Side-chain substitutions in a minibinder against a WG repeat-containing protein

The starting design was an 86-residue minibinder that laid two helices and nearby loops against its target, a WG repeat-containing protein from a Chitinophagaceae bacterium. All complexes were modelled, and all binding outcomes were predicted from them rather than measured.

Target sequence: MKKLYLLLILSGVILAGCSKRVYYEDDIDPDYWMRTHEKGIVAYVDYFSGNYIVDTNNGYAVIEAWGSITPREYDREYGNFSNPGVQTIYNREGGYFTEGRVIDSWLTWSEAMYLLEDISE

Starting binder sequence: QNFGRFKYKPLPENATKEEIIAEIEKLKLKLEMSKIHKEELIDYAFNDPDAEISPEAFREFLNFHNDQIVFYEILIAEAEERLAAL

A model of the two together, with the target as the first chain:
Amino acid sequence: MKKLYLLLILSGVILAGCSKRVYYEDDIDPDYWMRTHEKGIVAYVDYFSGNYIVDTNNGYAVIEAWGSITPREYDREYGNFSNPGVQTIYNREGGYFTEGRVIDSWLTWSEAMYLLEDISE
Amino acid sequence: QNFGRFKYKPLPENATKEEIIAEIEKLKLKLEMSKIHKEELIDYAFNDPDAEISPEAFREFLNFHNDQIVFYEILIAEAEERLAAL
């Protein structure tokens, strides 16, 4: 039972959306992007909503799904996590660019979890 | 207040048996997800050679998941008691 749920989550079975905003862009060098954008490690994913939290050097940021691929927990992502709004995000483990809406950033873990639960109901 | 550890709004006093049963199933799913998050944290910290997690963050996440598990266990027990009283 638990491994079935884990496999569904890890496989990226998308329960909410069939339309993903994924960039497979030849014009954006991922190495350059990673050198010039804030690193975040995915700390918690609400797999029902696709909303998630990233852990950055400045604190936690809450990301609202924006037609994006749901990341796996502990994926490394790169983007402008410090500014609210729709941001381009590179997911290193998946090798893709996508979009996510930064709701708030520079949060404590407790603040980020509270906000994530609030927007995911 | 908005930064409280866990949020839960109980069903109203006039909730039906069917509504309470559905709430119990929802709470059980949340409990199972909390256990899965805990297992993923431990697997990452122990088995990923490239893991980037400080001891302080690991402890904070582990404590959060353990507390969340207990929270949902208590809520389930309370809801089951309420159902049995009807």
């Amino acid at each position: 039972m638990k491994k079935l749920y884990l496999l569904l989550i890890l496989s990226g079975v998308i329960l909410a959306g069939c339309s993903k905003r994924v960039y497979y862009e030849d014009d954006i060098d991922p190495d350059y992007w990673m050198r010039t954008h804030e690193k975040g490690i995915v700390a918690y994913v609400d797999y029902f909503s696709g909303n998630y939290i990233v852990d950055t050097n400045n604190g936690y940021a809450v990301i609202e799904a924006w037609g994006s691929i749901t990341p796996r927990e502990y994926d490394r992502e790169y983007g402008n996590f410090s500014n609210p709004g729709v941001q381009t995000i590179y997911n290193r483990e998946g090798g893709y660019f996508t979009e996510g809406r930064v709701i708030d950033s520079w949060l404590t873990w407790s603040e980020a979890m509270y906000l994530l639960e609030d927007i995911s109901e | 207040q908005n930064f409280g550890r866990f949020k839960y709004k109980p069903l109203p006093e006039n909730a039906t048996k069917e509504e309470i049963i559905a709430e119990i199933e929802k709470l059980k799913l949340k409990l199972e997800m909390s256990k899965i998050h805990k297992e993923e944290l431990i697997d990452y910290a122990f088995n990923d050679p490239d893991a980037e997690i400080s001891p302080e963050a690991f402890r904070e996440f582990l404590n959060f998941h353990n507390d969340q598990i207990v929270f949902y266990e208590i809520l389930i027990a309370e809801a089951e008691e309420r159902l049995a009283a009807l």

On binder helix 1, L29 and M33 rested against target F48, H37 hydrogen-bonded to target Y44 and E73, and the binder's own Y44 lay on target Y74. On helix 2, F61 and F64 covered a patch around target W109. In the binder's loops, K7 paired with target D118, and E52 with target K39 and R76. Each variant was built from and compared with the best design so far, the incumbent.

1. Following L41->A/Q68->Y, the complex showed greatly impaired predicted binding. On helix 2, Q68 had grazed target Y44 and E117, and the tyrosine hydrogen-bonded to E117. Position 41 on helix 1 only brushed target Y74 before and after. Elsewhere, binder H37 lost its hydrogen bond to target Y44, while E60 and F61 left target W109 and A43, respectively. These losses may have outweighed the new bond, though neither substitution could be blamed alone.

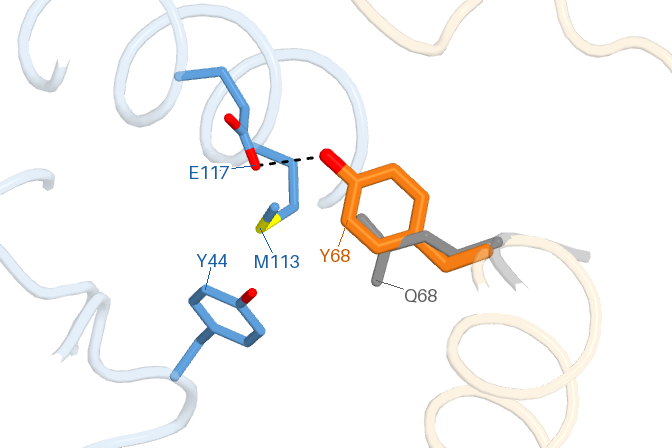
Q68->Y near target Y44, M113 and E117, with the old side chain gray, the new one orange and target residues blue. The close-ups each come from a single predicted structure, whose polar contacts are dashed; the discussion ignores those that don't recur across predictions.

2. If Y44->R was made, the binder was expected to bind worse. The helix 1 arginine kept the tyrosine's contact with target Y74, bonded to the E73 backbone and formed a salt bridge with D75, but it also pressed against the positive target R72. Repulsion or loss of the aromatic ring may have cost more than was gained, even with new salt bridges from binder E40 and D43 to R72.

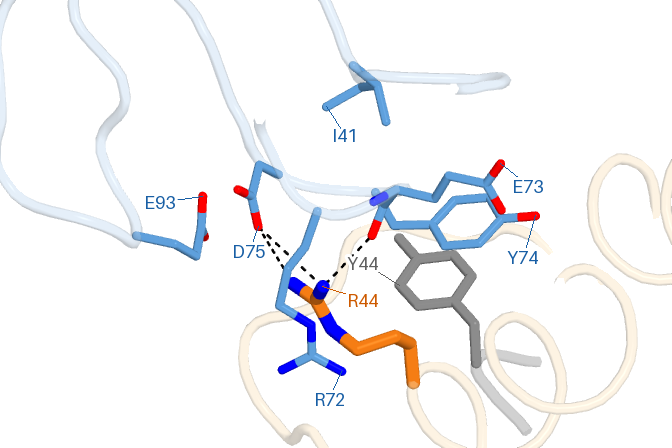
Binder Y44->R among target R72, E73, Y74 and D75.

3. When A57->K/Q68->R was introduced, the modelled complex was tighter, and this variant became the incumbent. A57 had made no lasting contact and Q68 only glancing ones, whereas K57 formed a salt bridge with target D55, and R68 with target E117. Matching these acids with positive charges on helix 2 probably explained the gain, although the share of each substitution was unknown.

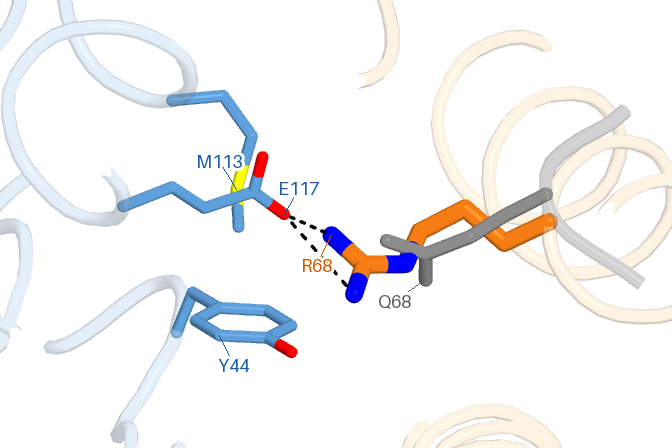
Q68->R beside target Y44, M113 and E117.

4. The K7->H variant looked neither better nor worse than the incumbent in the prediction, and was not kept. The loop lysine had formed salt bridges with target D118 and E121. Histidine hydrogen-bonded to the same acids and lay against them, Y114 and E117, apparently an even exchange.

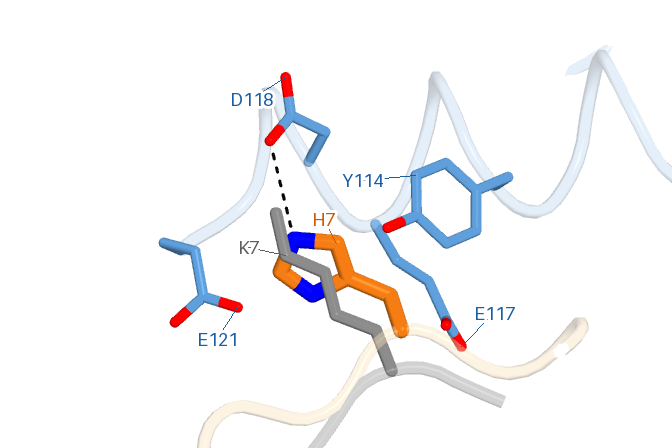
K7->H with target Y114, E117, D118 and E121.

5. Once E40->M/E52->F was in the sequence, computed affinity was far lower. On helix 1, methionine replaced a like-charge approach to target E73 with packing, but gave up a hydrogen bond to target Y47. In the loop, phenylalanine still met target I41 but could not keep the glutamate's salt bridges to K39 and R76. The lost polar contacts were a plausible cause, though this variant could not separate the substitutions.

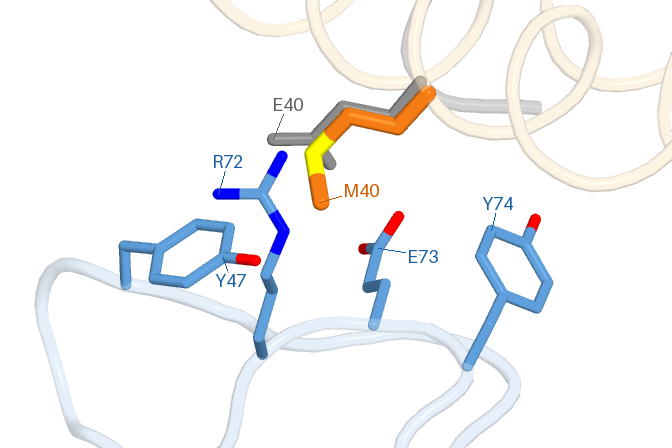
E40->M near target Y47, R72, E73 and Y74.

6. Following M33->F, predicted binding was essentially unchanged, and methionine stayed. This helix 1 residue had touched target Y47 and F48, while phenylalanine reached only Y47. Contact between the rings may have compensated for the narrower reach.

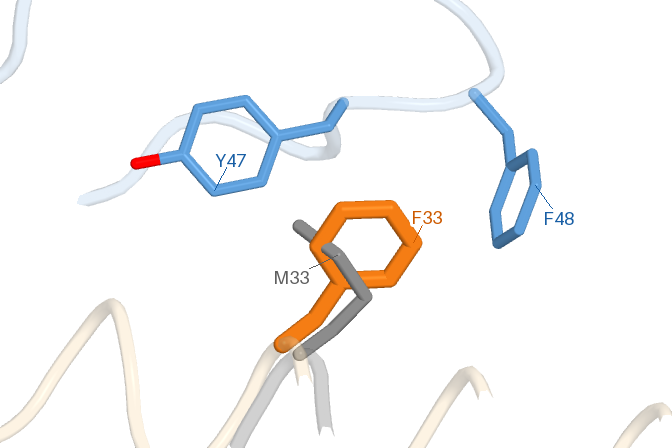
M33->F beside target Y47 and F48.

7. If E40->Y/R68->M was made, the binder was predicted to hold the target less well. Tyrosine traded the hydrogen bond to target Y47 for one to R72 and settled against E73 and Y74. Methionine lost the salt bridge to target E117 and merely skimmed target Y44 and M113. Removing that charge pair was a likely cost, but its effect was not isolated.

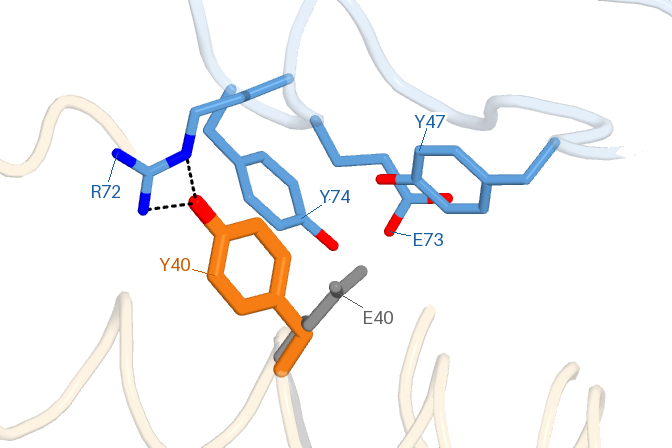
E40->Y among target Y47, R72, E73 and Y74.

8. When M33->W/H37->I was introduced, the predicted complex was far weaker. M33 had lain on target Y47 and F48, and H37 had nestled against target Y44 and Y47, hydrogen-bonding to Y44, E73 and the V45 backbone. The variant could not be placed reliably on the target, so its contacts were unknown. An isoleucine side chain cannot make such bonds, and tryptophan may have been too bulky.

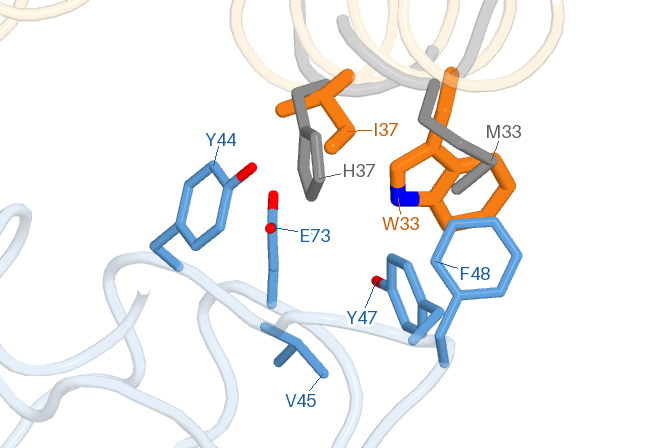
M33->W/H37->I laid onto the earlier design's pose, with target Y44, V45, Y47, F48 and E73.

9. The L29->F/Y44->F variant looked like a far worse binder than the incumbent when modelled. F44 preserved the contact with target Y74, but F29 found no stable partner where leucine had met target F48. Binder M33 also came away from target Y47 and F48, and E52 from target I41, while D48 and D50 engaged target R76. This suggested that helix 1 had shifted, through either substitution or both.

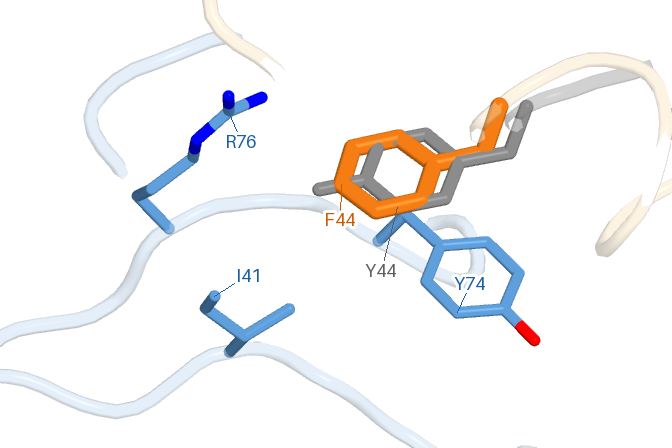
Binder Y44->F near target I41, Y74 and R76.

10. Once K7->F/E60->D was in the sequence, expected affinity was about the same, and the incumbent stood. Phenylalanine exchanged the lysine's salt bridges for packing along target Y114, E117, D118 and E121. On helix 2, the shorter aspartate lost only a marginal contact with target W109. Position 7 again appeared to accept packing in place of charge.

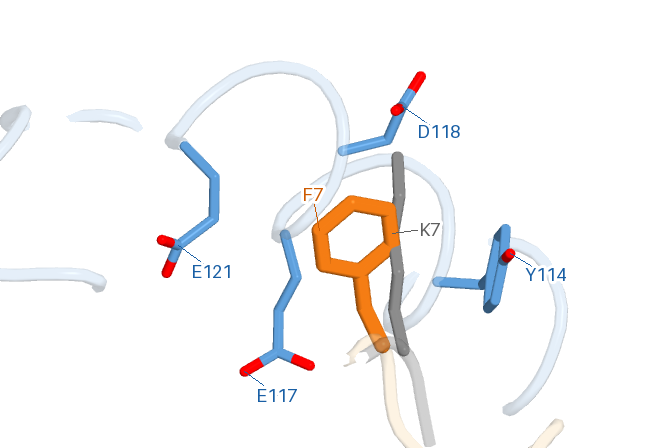
K7->F with target Y114, E117, D118 and E121, the old binder laid onto the new pose.

11. Following F64->V, modelled binding was severely impaired. The phenylalanine on helix 2 had spanned target W109 and M113, whereas valine reached only W109. Binder M33 and L41 also lost their packing against target Y47 and Y74, respectively. The small, branched side chain probably left this hydrophobic patch underfilled.

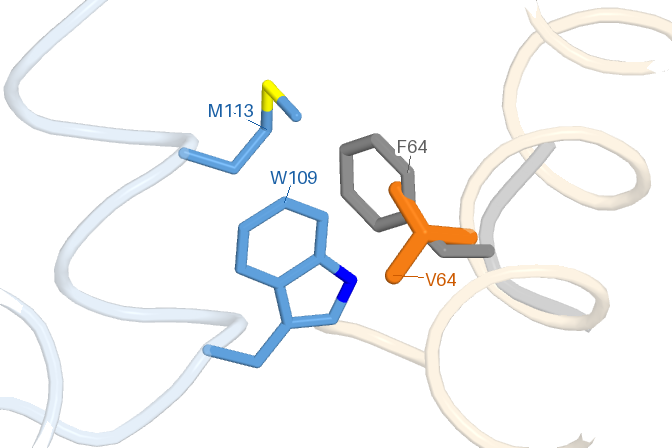
F64->V with target W109 and M113, the old binder laid onto the new pose.

12. If L41->Y was made, weaker binding was predicted. Either side chain rested on target Y74, so the local contact did not explain the result. However, binder E52 lost its hold on target K39, I41 and R76, while D48 and D50 paired with R76 instead. The larger ring may have displaced the loop indirectly.

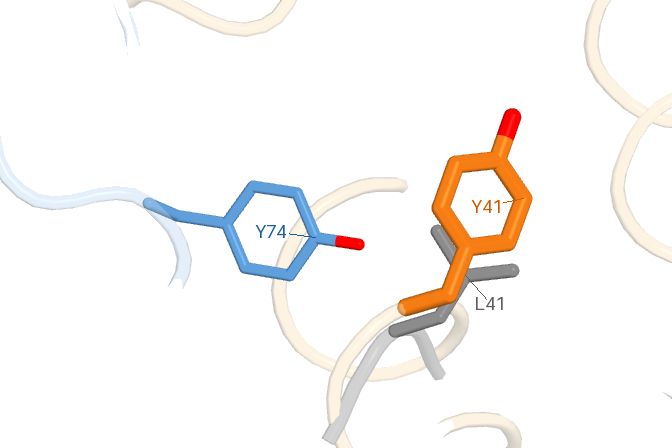
L41->Y beside target Y74.

13. When E52->S was introduced, the computed complex was weaker. Short, neutral serine gave up the salt bridges to target K39 and R76 and scarcely reached I41. Binder D50 took over the pairing with R76, apparently without making up the loss.

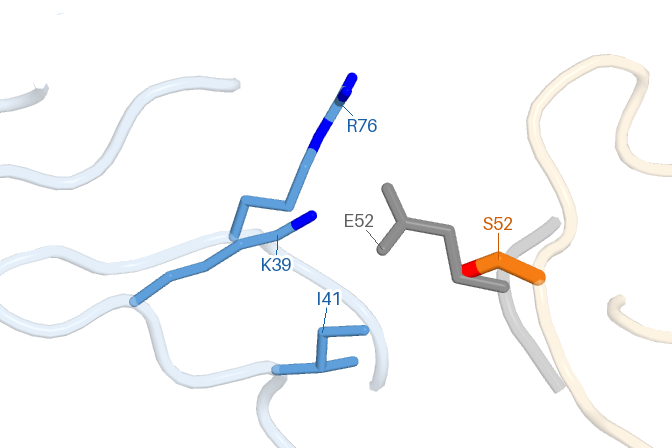
E52->S near target K39, I41 and R76.

14. The E52->F variant looked far worse than the incumbent in predicted binding. Contact with target I41 survived, but the salt bridges vanished, and binder F61 moved from target Y60 and W109 to Y74. This substitution thus sufficed for a large loss without the E40->M of variant 5. Together with the serine result, it suggested that this site needed a negative charge.

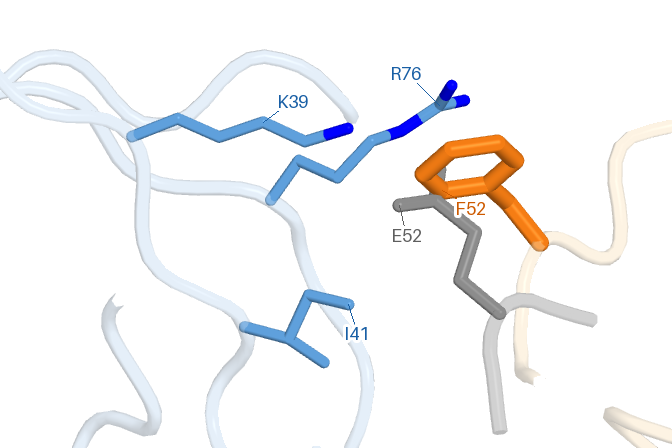
E52->F near target K39, I41 and R76.

15. Once F61->R was in the sequence, predicted affinity was higher, and this variant became the incumbent. The helix 2 phenylalanine had lain against target Y60 and W109. Arginine retained W109, packed against A43, hydrogen-bonded to its backbone and formed a salt bridge with D55. Binder R68 also gained a hydrogen bond to target Y44. Arginine probably suited this mixed surface because its long stem could pack while its charged tip reached polar partners.

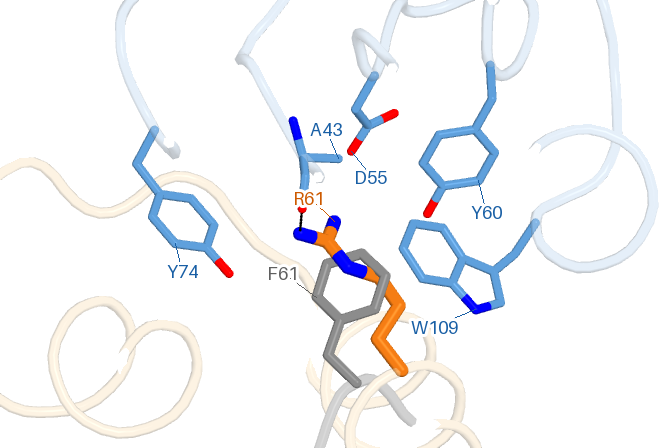
F61->R among target A43, D55, Y60, Y74 and W109.

16. Following H37->L, the complex showed much poorer predicted binding. Leucine still touched target Y44, but lost the contact with Y47 and the hydrogen bonds to Y44, E73 and the V45 backbone. Binder L29 and M33 also parted from target F48, suggesting that the histidine had helped hold this stretch of helix 1 in place.

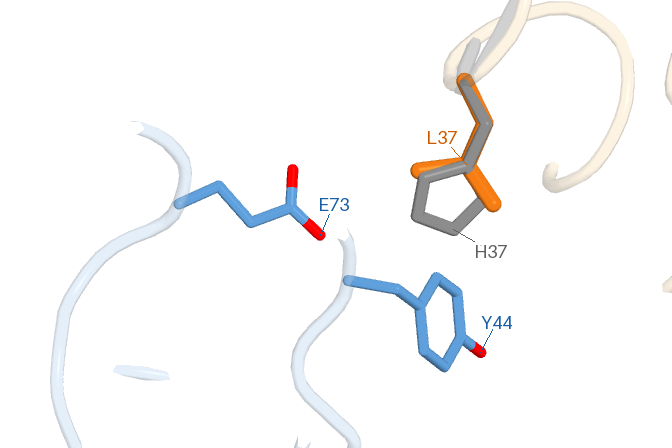
H37->L with target Y44 and E73, the old binder laid onto the new pose.

The best design was variant 15, which carried A57->K/F61->R/Q68->R. It was predicted to bind far better than the starting design, and its interface was modelled with confidence.

Final binder sequence: QNFGRFKYKPLPENATKEEIIAEIEKLKLKLEMSKIHKEELIDYAFNDPDAEISPEKFRERLNFHNDRIVFYEILIAEAEERLAAL

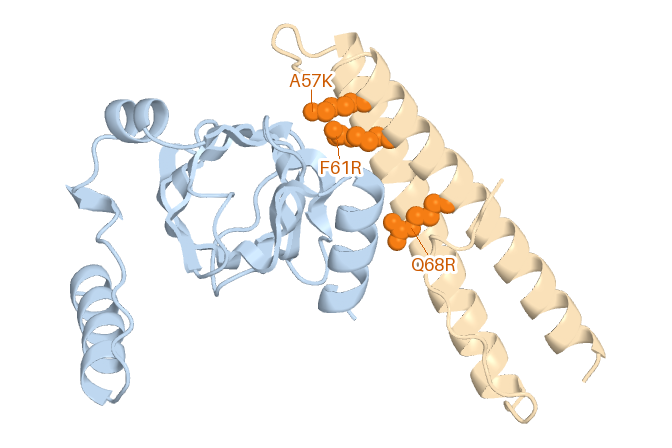
The final complex, with the target pale blue, the binder pale orange and side chains that differ from the start as orange spheres.

Against this target, the predictions favored long, positive side chains on binder helix 2, with K57 and R61 facing target D55 and R68 facing target E117, although only R61 was tested alone. They also favored a large hydrophobic residue at 64 across target W109 and M113, a hydrogen-bonding histidine at 37 beside target Y44 and E73, and glutamate at 52 near target K39. On helix 1, they supported keeping L29 against target F48, and binder L41 and Y44 against target Y74. Positions 7 and 33 tolerated phenylalanine without benefit. The changes to avoid were removing the charge at 52, making 37 aliphatic, shrinking 64, enlarging 41 to tyrosine and placing arginine at 44 next to target R72.